Researcher: How does an antibody hold a surface where glutamates crowd around exposed greasy side chains? That is the problem posed by this thioesterase from an unclassified Helicobacter.

The target sequence is: MEEEQYNFDDINELKIYKKINKELCGEIAEIEPNKAIVKFTPSEKMIIDDSMIIHYGFVFSSASFCAMAAVNKPNSMIIYSEVKFLSPIELGNEVTFKANSLQSDLKKREVLVEGFLYNIKIFDAIFHIVVFEKSMFKIDFKSIT

The starting antibody Fv is: VH: EVQLVESGGGLVQPKGSLKLSCAASGFKFRVFEMNWVRQAPGKGLEWVARIRSKSLDYVTYYADSVKDRFTISRDDSQSMLYLQMNNLKTEDTAMYYCVRDQFLYWGQGTSVTVSS VL: DIQMTQSPASLSASVGETVTITCRASGNIYRVLAWFQQKQGKSPQLLVYNAHRLLDGVPSRFSGSGSGTQYSLKINSLQPEDFGSYYCQHNYNNPVTFGGGTKLEIK

Co-folded model of the target and the binder:
Amino acid sequence: MEEEQYNFDDINELKIYKKINKELCGEIAEIEPNKAIVKFTPSEKMIIDDSMIIHYGFVFSSASFCAMAAVNKPNSMIIYSEVKFLSPIELGNEVTFKANSLQSDLKKREVLVEGFLYNIKIFDAIFHIVVFEKSMFKIDFKSIT
Amino acid sequence: EVQLVESGGGLVQPKGSLKLSCAASGFKFRVFEMNWVRQAPGKGLEWVARIRSKSLDYVTYYADSVKDRFTISRDDSQSMLYLQMNNLKTEDTAMYYCVRDQFLYWGQGTSVTVSS
Amino acid sequence: DIQMTQSPASLSASVGETVTITCRASGNIYRVLAWFQQKQGKSPQLLVYNAHRLLDGVPSRFSGSGSGTQYSLKINSLQPEDFGSYYCQHNYNNPVTFGGGTKLEIK
Repeated sequence: MEEEQYNFDDINELKIYKKINKELCGEIAEIEPNKAIVKFTPSEKMIIDDSMIIHYGFVFSSASFCAMAAVNKPNSMIIYSEVKFLSPIELGNEVTFKANSLQSDLKKREVLVEGFLYNIKIFDAIFHIVVFEKSMFKIDFKSIT
Repeated sequence: EVQLVESGGGLVQPKGSLKLSCAASGFKFRVFEMNWVRQAPGKGLEWVARIRSKSLDYVTYYADSVKDRFTISRDDSQSMLYLQMNNLKTEDTAMYYCVRDQFLYWGQGTSVTVSS
Repeated sequence: DIQMTQSPASLSASVGETVTITCRASGNIYRVLAWFQQKQGKSPQLLVYNAHRLLDGVPSRFSGSGSGTQYSLKINSLQPEDFGSYYCQHNYNNPVTFGGGTKLEIK
């Protein structure tokens, strides 16, 4: 019988965003130190019109979730992103997001996120994520620029 | 490179059982949903079953023609997909293909013949 | 369940001709439709996804179109390597279903 596990020390489990909306932001398919994979499956409520194209905001929500999952630290926040939407996404297109954090021990993390559909890169971004030692609401944000 | 290699096909009598396997390599198998598709000799393609990834609780779906007789399963630690086929009928005779999520990658197939 | 009705079942045409294969869904599939080519003795190969998008590496003489319940695959200027069987498929919901296929024979 498999026991229910709370693996707070497991480096391969999501430790943040416990109430993320998986329908809107995608599903964690893999998580490792400094890496994450998210599967994003568009739904009909995300369609912009008869083109069947998915609103870019939903694409970004999944990519940003993937970036945060790759850092996987409490008291983290996205402070900057630069994003390229390389191809539109349509209904029925499952996108695989892959995130890779370039730093593992720094306060500021640069996280590369790529999105793939049929092995073609359709999304490319860099996220800057800051990891704080204490609650984000007690931080002087002027000091992190 | 993505590879899908089916095995376990063969000749079996009606009402018999057979278990097909698909060995996956070249990608992170546990991330992807998987499918079985079959093709009877000289006939068209028929989707058989689907199994979602662990993040989607391994939910399964079946074609009506195989419901309650076939069971799709996976072993993510071994990167293996399975199809347990029970109570086989002559109309189950086909080439069986292992197929990754969006149907871009297909195996070479394994042949199943159900005959007296 | 959504059924796919594909026509014609077989088609004979000469090199250089243009052919069109059609596929009708029994309900709206919102362009979540793919076209596959299968050569004799080989696994199917994806050509078109989302009704109109060519997979990378597929020759531009192929084109897909349609919406709602009506879809088509057009092959301009047929080449000898285009013979084989063609299948449409919806993946809008479960179960996934294929059309009955079209055998394309080159004269």

Modeller: It has to offer the acids polar partners while covering the nonpolar patches. However plausible they sound, all structures and binding effects here are computed, not measured. Numbering runs sequentially along each chain, and residues without a VH or VL label belong to the target.

Researcher: Could swapping VH Leu56 to Asn in CDR-H2 and VH Tyr105 to Leu in CDR-H3 cost the binder some grip?

Modeller: Yes, the predicted grip loosens greatly. In the parent sequence, VH Leu56 rests against Glu27, and VH Tyr105 lies against Asn119 and hydrogen-bonds to it. Leucine's side chain cannot make that bond, but the mutant has no reliable placement on the target, so neither swap can be singled out.

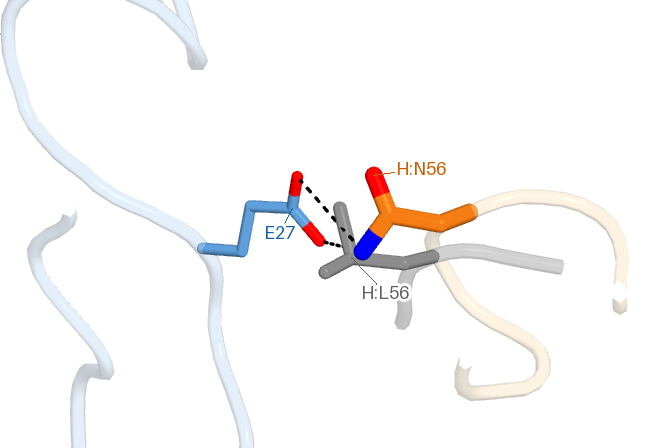
VH Leu56 to Asn near Glu27, with the old side chain gray, the new one orange and the target blue. Only one of the repeated predictions is pictured each time, with dashes for its possible hydrogen bonds; only those that persist from model to model count as bonds in the text.

Researcher: Is the mutant with VL Asn50 to Ser, in CDR-L2, worse at binding than the parent sequence?

Modeller: No, it's predicted to be better, and it becomes the parent sequence. Asparagine touches Glu90 and hydrogen-bonds to Asn93 and the Leu91 backbone, while serine keeps just the Asn93 bond. A smaller side chain may sit more comfortably against this target loop, though the contacts alone don't explain the gain.

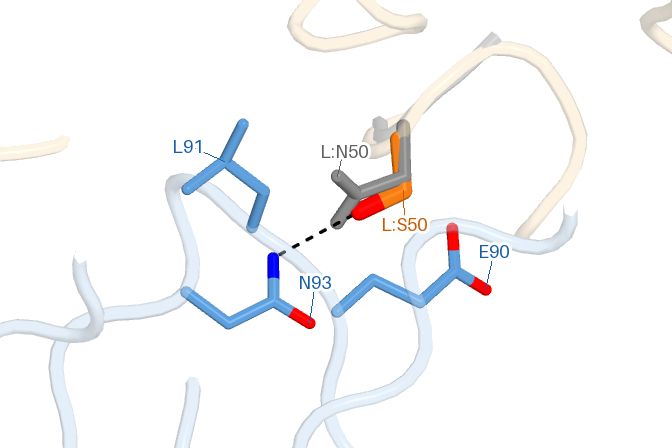
VL Asn50 to Ser beside Glu90, Leu91 and Asn93.

Researcher: Is it true that VH Phe32 to Trp, in CDR-H1, with VL Ser50 to Thr would leave binding unaffected?

Modeller: No, predicted binding drops. Tryptophan presses on Lys39, which phenylalanine only grazes, and threonine keeps the Asn93 bond while touching Glu90. Despite new contacts elsewhere, VH Asp101 loses its salt bridge to Lys39, and packing on Ile37 and Asn119 slips. The larger ring may disturb Lys39, but either swap could be responsible.

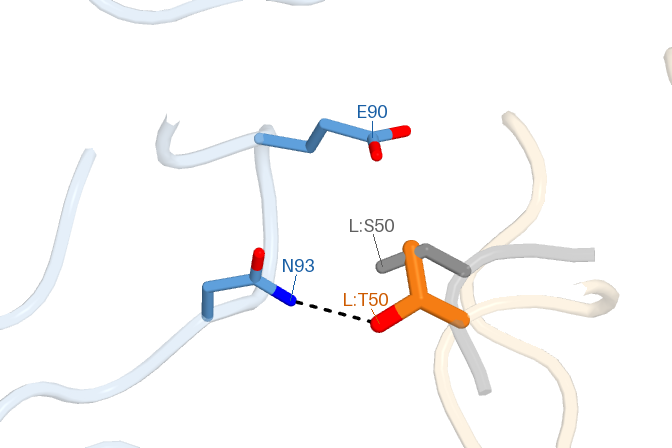
VL Ser50 to Thr beside Glu90 and Asn93.

Researcher: Would VH Leu104 to Met in CDR-H3, with VL Arg53 to Thr in CDR-L2, hurt the grip?

Modeller: Yes, the pair is expected to weaken binding. Methionine covers Tyr118 as leucine does. Short, neutral threonine, however, gives up arginine's salt bridge to Glu90 and its hydrogen bonds to Ser87 and the Pro88 backbone. VL Arg31 also loses a bridge to Glu90, so poorer charge pairing is the likelier cause.

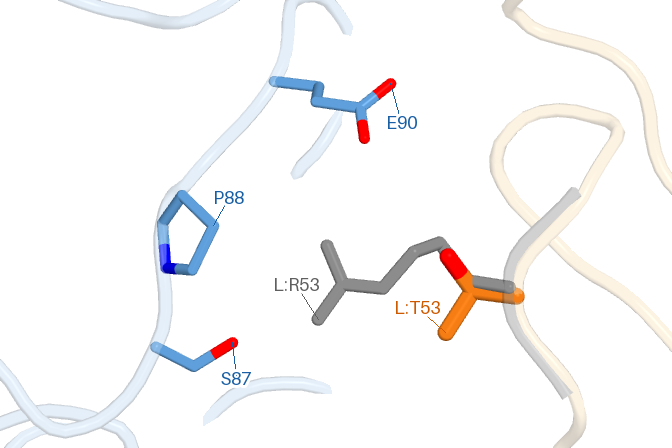
VL Arg53 to Thr beside Ser87, Pro88 and Glu90.

Researcher: How's binding affected by VH Val31 to Ile, in CDR-H1?

Modeller: It isn't, really, in the prediction, so valine stays. Both branched side chains nestle against Ala29 and Ile37 on the target's strands. Packing on Lys39 gives way to a backbone hydrogen bond, apparently an even trade.

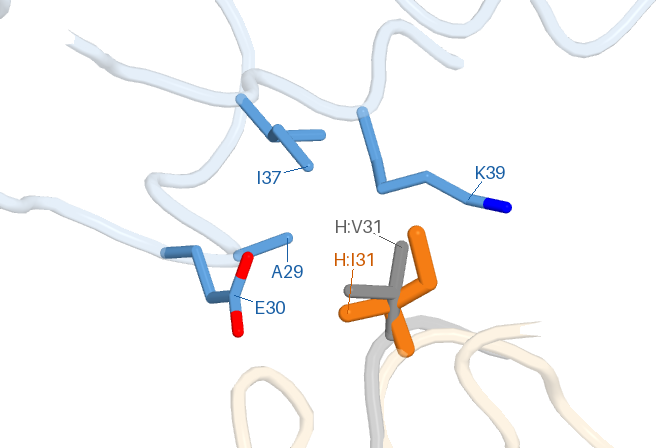
VH Val31 to Ile among Ala29, Glu30, Ile37 and Lys39.

Researcher: Could VH Leu56 to Ser loosen the hold?

Modeller: No, the modelled grip stays as before, and the parent sequence is unchanged. Leucine leans on Glu27, whereas serine's hydroxyl hydrogen-bonds to it. Either kind of contact seems to serve.

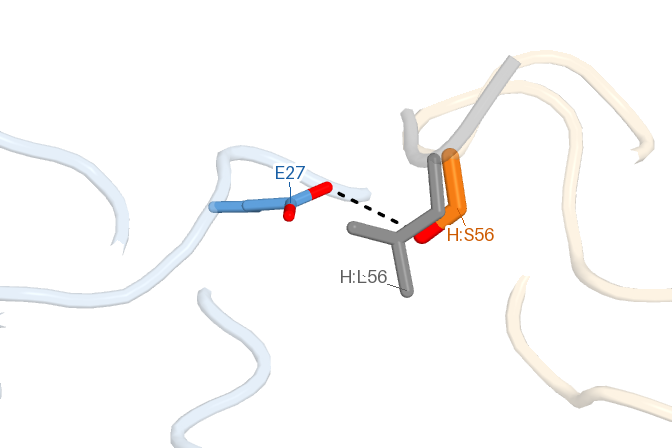
VH Leu56 to Ser beside Glu27.

Researcher: Is the mutant with VL His52 to Thr, in CDR-L2, a poorer binder?

Modeller: Yes, it's predicted to be worse. Histidine both lies against Glu90 and hydrogen-bonds to it, while threonine makes no lasting contact with the target. Its hydroxyl could bond to a carboxylate, but probably cannot reach this one.

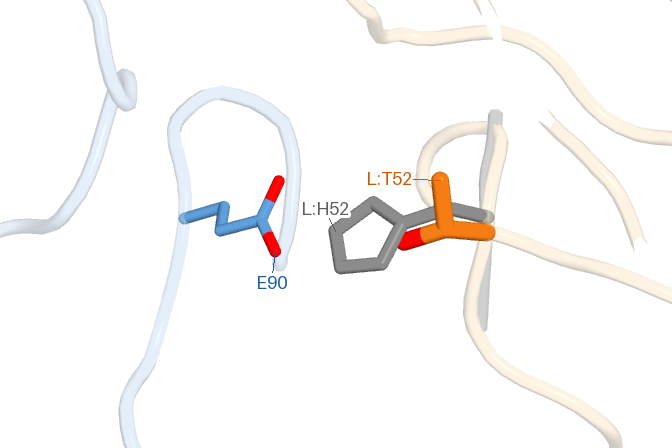
VL His52 to Thr near Glu90.

Researcher: Would binding be unchanged by VL Tyr30 to Leu in CDR-L1 and VL Leu55 to Ile in CDR-L2?

Modeller: No, computed binding rises, and both swaps enter the parent sequence. VL Leu30 keeps tyrosine's contacts with Met52 and Leu91 and adds Glu44, while VL Ile55 still meets Tyr118. Aliphatic side chains may fit these greasy spots well in their new shapes, but the credit belongs to the pair.

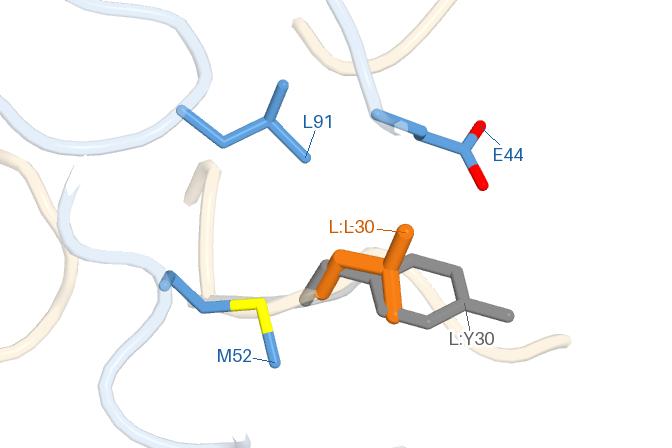
VL Tyr30 to Leu among Glu44, Met52 and Leu91.

Researcher: Would combining VH Arg30 to Ser, in CDR-H1, with VH Phe32 to Tyr and VH Leu56 to Ser hurt the grip?

Modeller: No, binding should hold steady by the prediction, and none is kept. VH Arg30 only brushes Glu30 in this parent sequence, so serine has little to lose. Tyrosine, like phenylalanine, skims Lys39 and Thr96. VH Ser56 and VH Ser55 both hydrogen-bond to Glu27, with no evident net benefit.

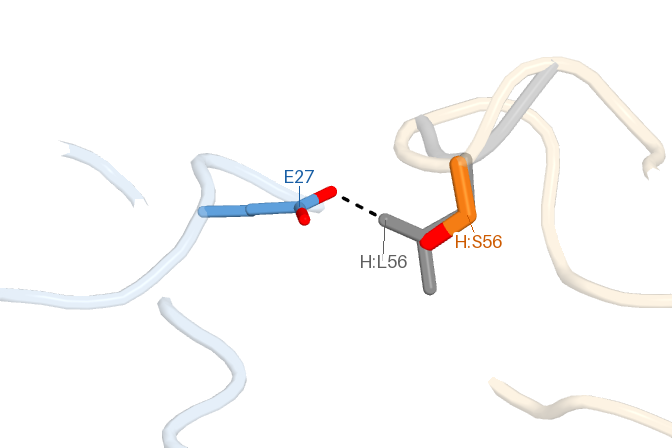
VH Leu56 to Ser next to Glu27.

Researcher: How's binding affected by VL Leu30 to Gly and VL Val32 to Ala, in CDR-L1, plus VL His52 to Lys?

Modeller: Negatively, and by a wide predicted margin. No trustworthy complex emerges, so the new contacts are unknown. Glycine and alanine remove carbon that covers Glu44, Met52, Leu91 and Gly92, and lysine replaces the ring bonded to Glu90. Lost packing is a plausible cause, but the swaps can't be separated.

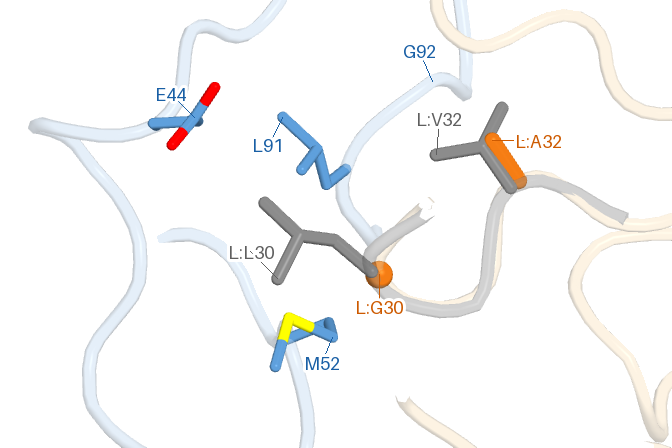
VL Leu30 to Gly and VL Val32 to Ala, overlaid on the parent sequence's pose, with Glu44, Met52, Leu91 and Gly92.

Researcher: Could VH Ser55 to Leu and VH Leu56 to Phe, in CDR-H2, with the framework swap VL Tyr49 to Phe cost some grip?

Modeller: Yes, the modelled grip loosens. VH Leu55 packs against Glu27 and Ala29, where serine makes little contact, and VH Phe56 stays on Glu27. VL Phe49 still covers Leu117 and Tyr118. Greasy bulk around an acid, or the missing tyrosine hydroxyl, might be costly, but no lost contact accounts for it.

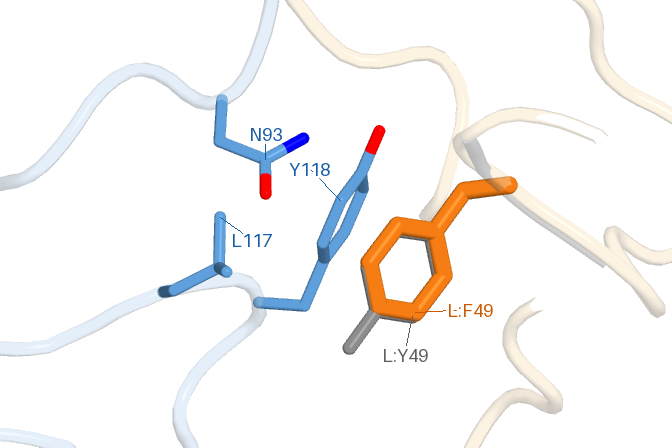
VL Tyr49 to Phe beside Asn93, Leu117 and Tyr118.

Researcher: Does the mutant with VH Asp101 to Glu, in CDR-H3, and VL Ile55 to Leu bind worse than the parent sequence?

Modeller: Yes, worse in the prediction. Glutamate keeps the Lys39 salt bridge and now touches Glu94, a like charge already close to aspartate. VL Leu55 stays on Tyr118, while VH Val31 loses its packing on Lys39. Which swap matters is unclear.

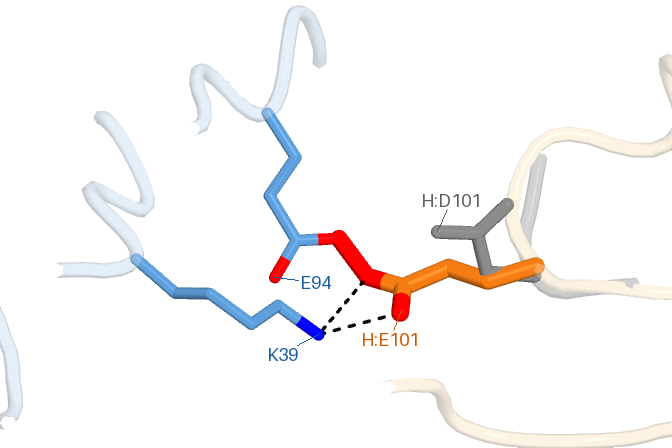
VH Asp101 to Glu with Lys39 and Glu94.

Researcher: Is it true that VH Val31 to Ile, VH Asp101 to Glu and, in CDR-L3, VL Asn91 to Tyr would together leave binding unaffected?

Modeller: No, binding is expected to rise, and all three join the parent sequence. VH Ile31 again bonds through its backbone to Lys39, and VH Glu101 bridges to Lys39 while touching Glu94. VL Tyr91 lightly reaches Gly92, Asn93 and Tyr118, where asparagine has no stable contact. Meanwhile VH Lys28 loses its Glu32 bridge and VL Val32 leaves Gly92. The tyrosine may help fill a gap, but it is never tested alone.

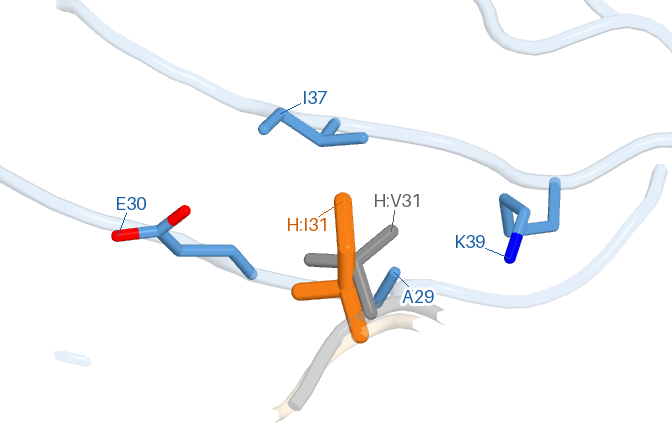
VH Val31 to Ile with Ala29, Glu30, Ile37 and Lys39.

Researcher: Would VH Gln102 to Tyr, in CDR-H3, hurt the hold?

Modeller: Yes, it weakens predicted binding. Glutamine hydrogen-bonds to the Glu94 backbone and rests on Tyr118. Tyrosine packs against both residues but drops the bond, which suggests that a well-placed amide is worth more here than a ring.

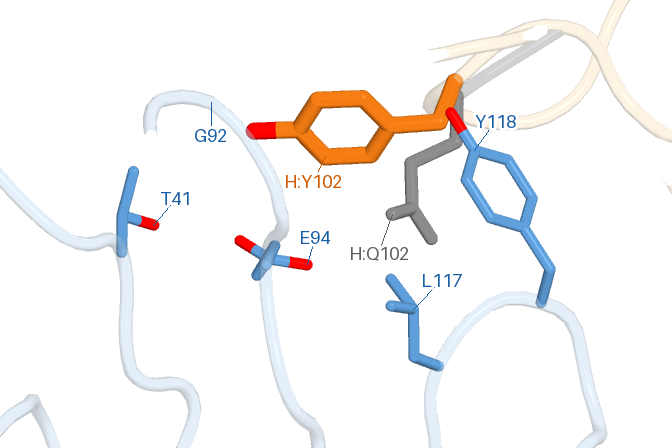
VH Gln102 to Tyr among Gly92, Glu94, Leu117 and Tyr118.

Researcher: How's binding affected by VH Arg30 to Lys?

Modeller: Hardly at all, as modelled, so arginine stays. In the current parent sequence it forms a salt bridge with Glu30. Lysine preserves the charge and the bridge, adding some packing.

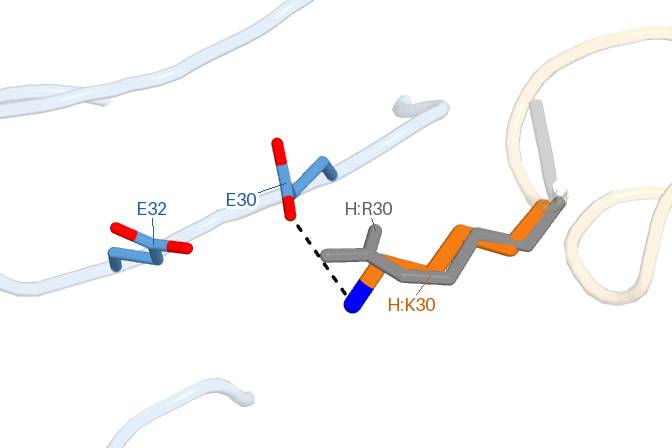
VH Arg30 to Lys near Glu30 and Glu32.

Researcher: Could VH Arg30 to Tyr cost some grip?

Modeller: No, the predicted grip stays as before, and arginine remains. A hydrogen bond to Glu30 replaces the salt bridge, so positive charge appears optional here.

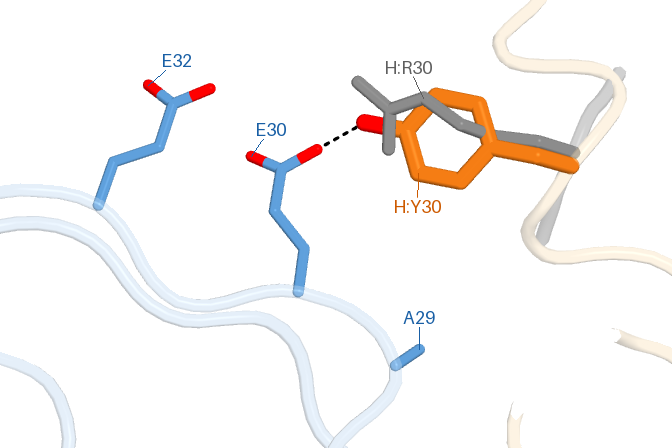
VH Arg30 to Tyr near Ala29, Glu30 and Glu32.

Researcher: Which design comes out best overall?

Modeller: The one carrying VH Ile31 and Glu101 with VL Leu30, Ser50, Ile55 and Tyr91. It has a confidently modelled interface and is predicted to bind far better than the start.

Its sequence is: VH: EVQLVESGGGLVQPKGSLKLSCAASGFKFRIFEMNWVRQAPGKGLEWVARIRSKSLDYVTYYADSVKDRFTISRDDSQSMLYLQMNNLKTEDTAMYYCVREQFLYWGQGTSVTVSS VL: DIQMTQSPASLSASVGETVTITCRASGNILRVLAWFQQKQGKSPQLLVYSAHRLIDGVPSRFSGSGSGTQYSLKINSLQPEDFGSYYCQHYYNNPVTFGGGTKLEIK

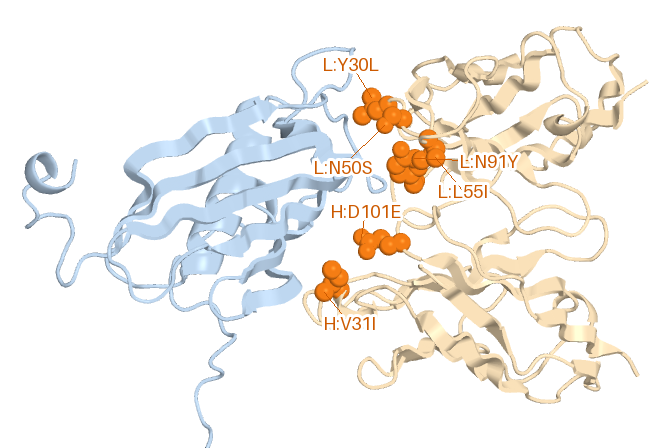
The final complex, target pale blue and binder pale orange, with side chains changed from the start as orange spheres.

Researcher: What does this target want from a binder?

Modeller: The predictions favor polar partners long enough to reach Glu90, namely VL His52 and probably VL Arg53, alongside small VL Ser50 at Asn93. They favor an amide at VH 102 for the Glu94 backbone, and the best design keeps an acid at VH 101 for Lys39 and VH Tyr105 for Asn119.

Nonpolar cover comes from VL Leu30 and Val32 over the Met52 and Leu91 patch, VH Leu104 with VL Tyr49 and Ile55 around Tyr118, and valine or isoleucine at VH 31 against Ala29 and Ile37. VH 30 is tolerant, and VH 56 accepts leucine or serine.

The predictions argue against shortening VL His52 or trading VH Gln102 for tyrosine. Less certainly, since these swaps come in groups, they discourage removing VL Arg53 or VH Tyr105, shrinking the CDR-L1 hydrophobes to glycine and alanine, and crowding Lys39 or Glu27 with greasy bulk.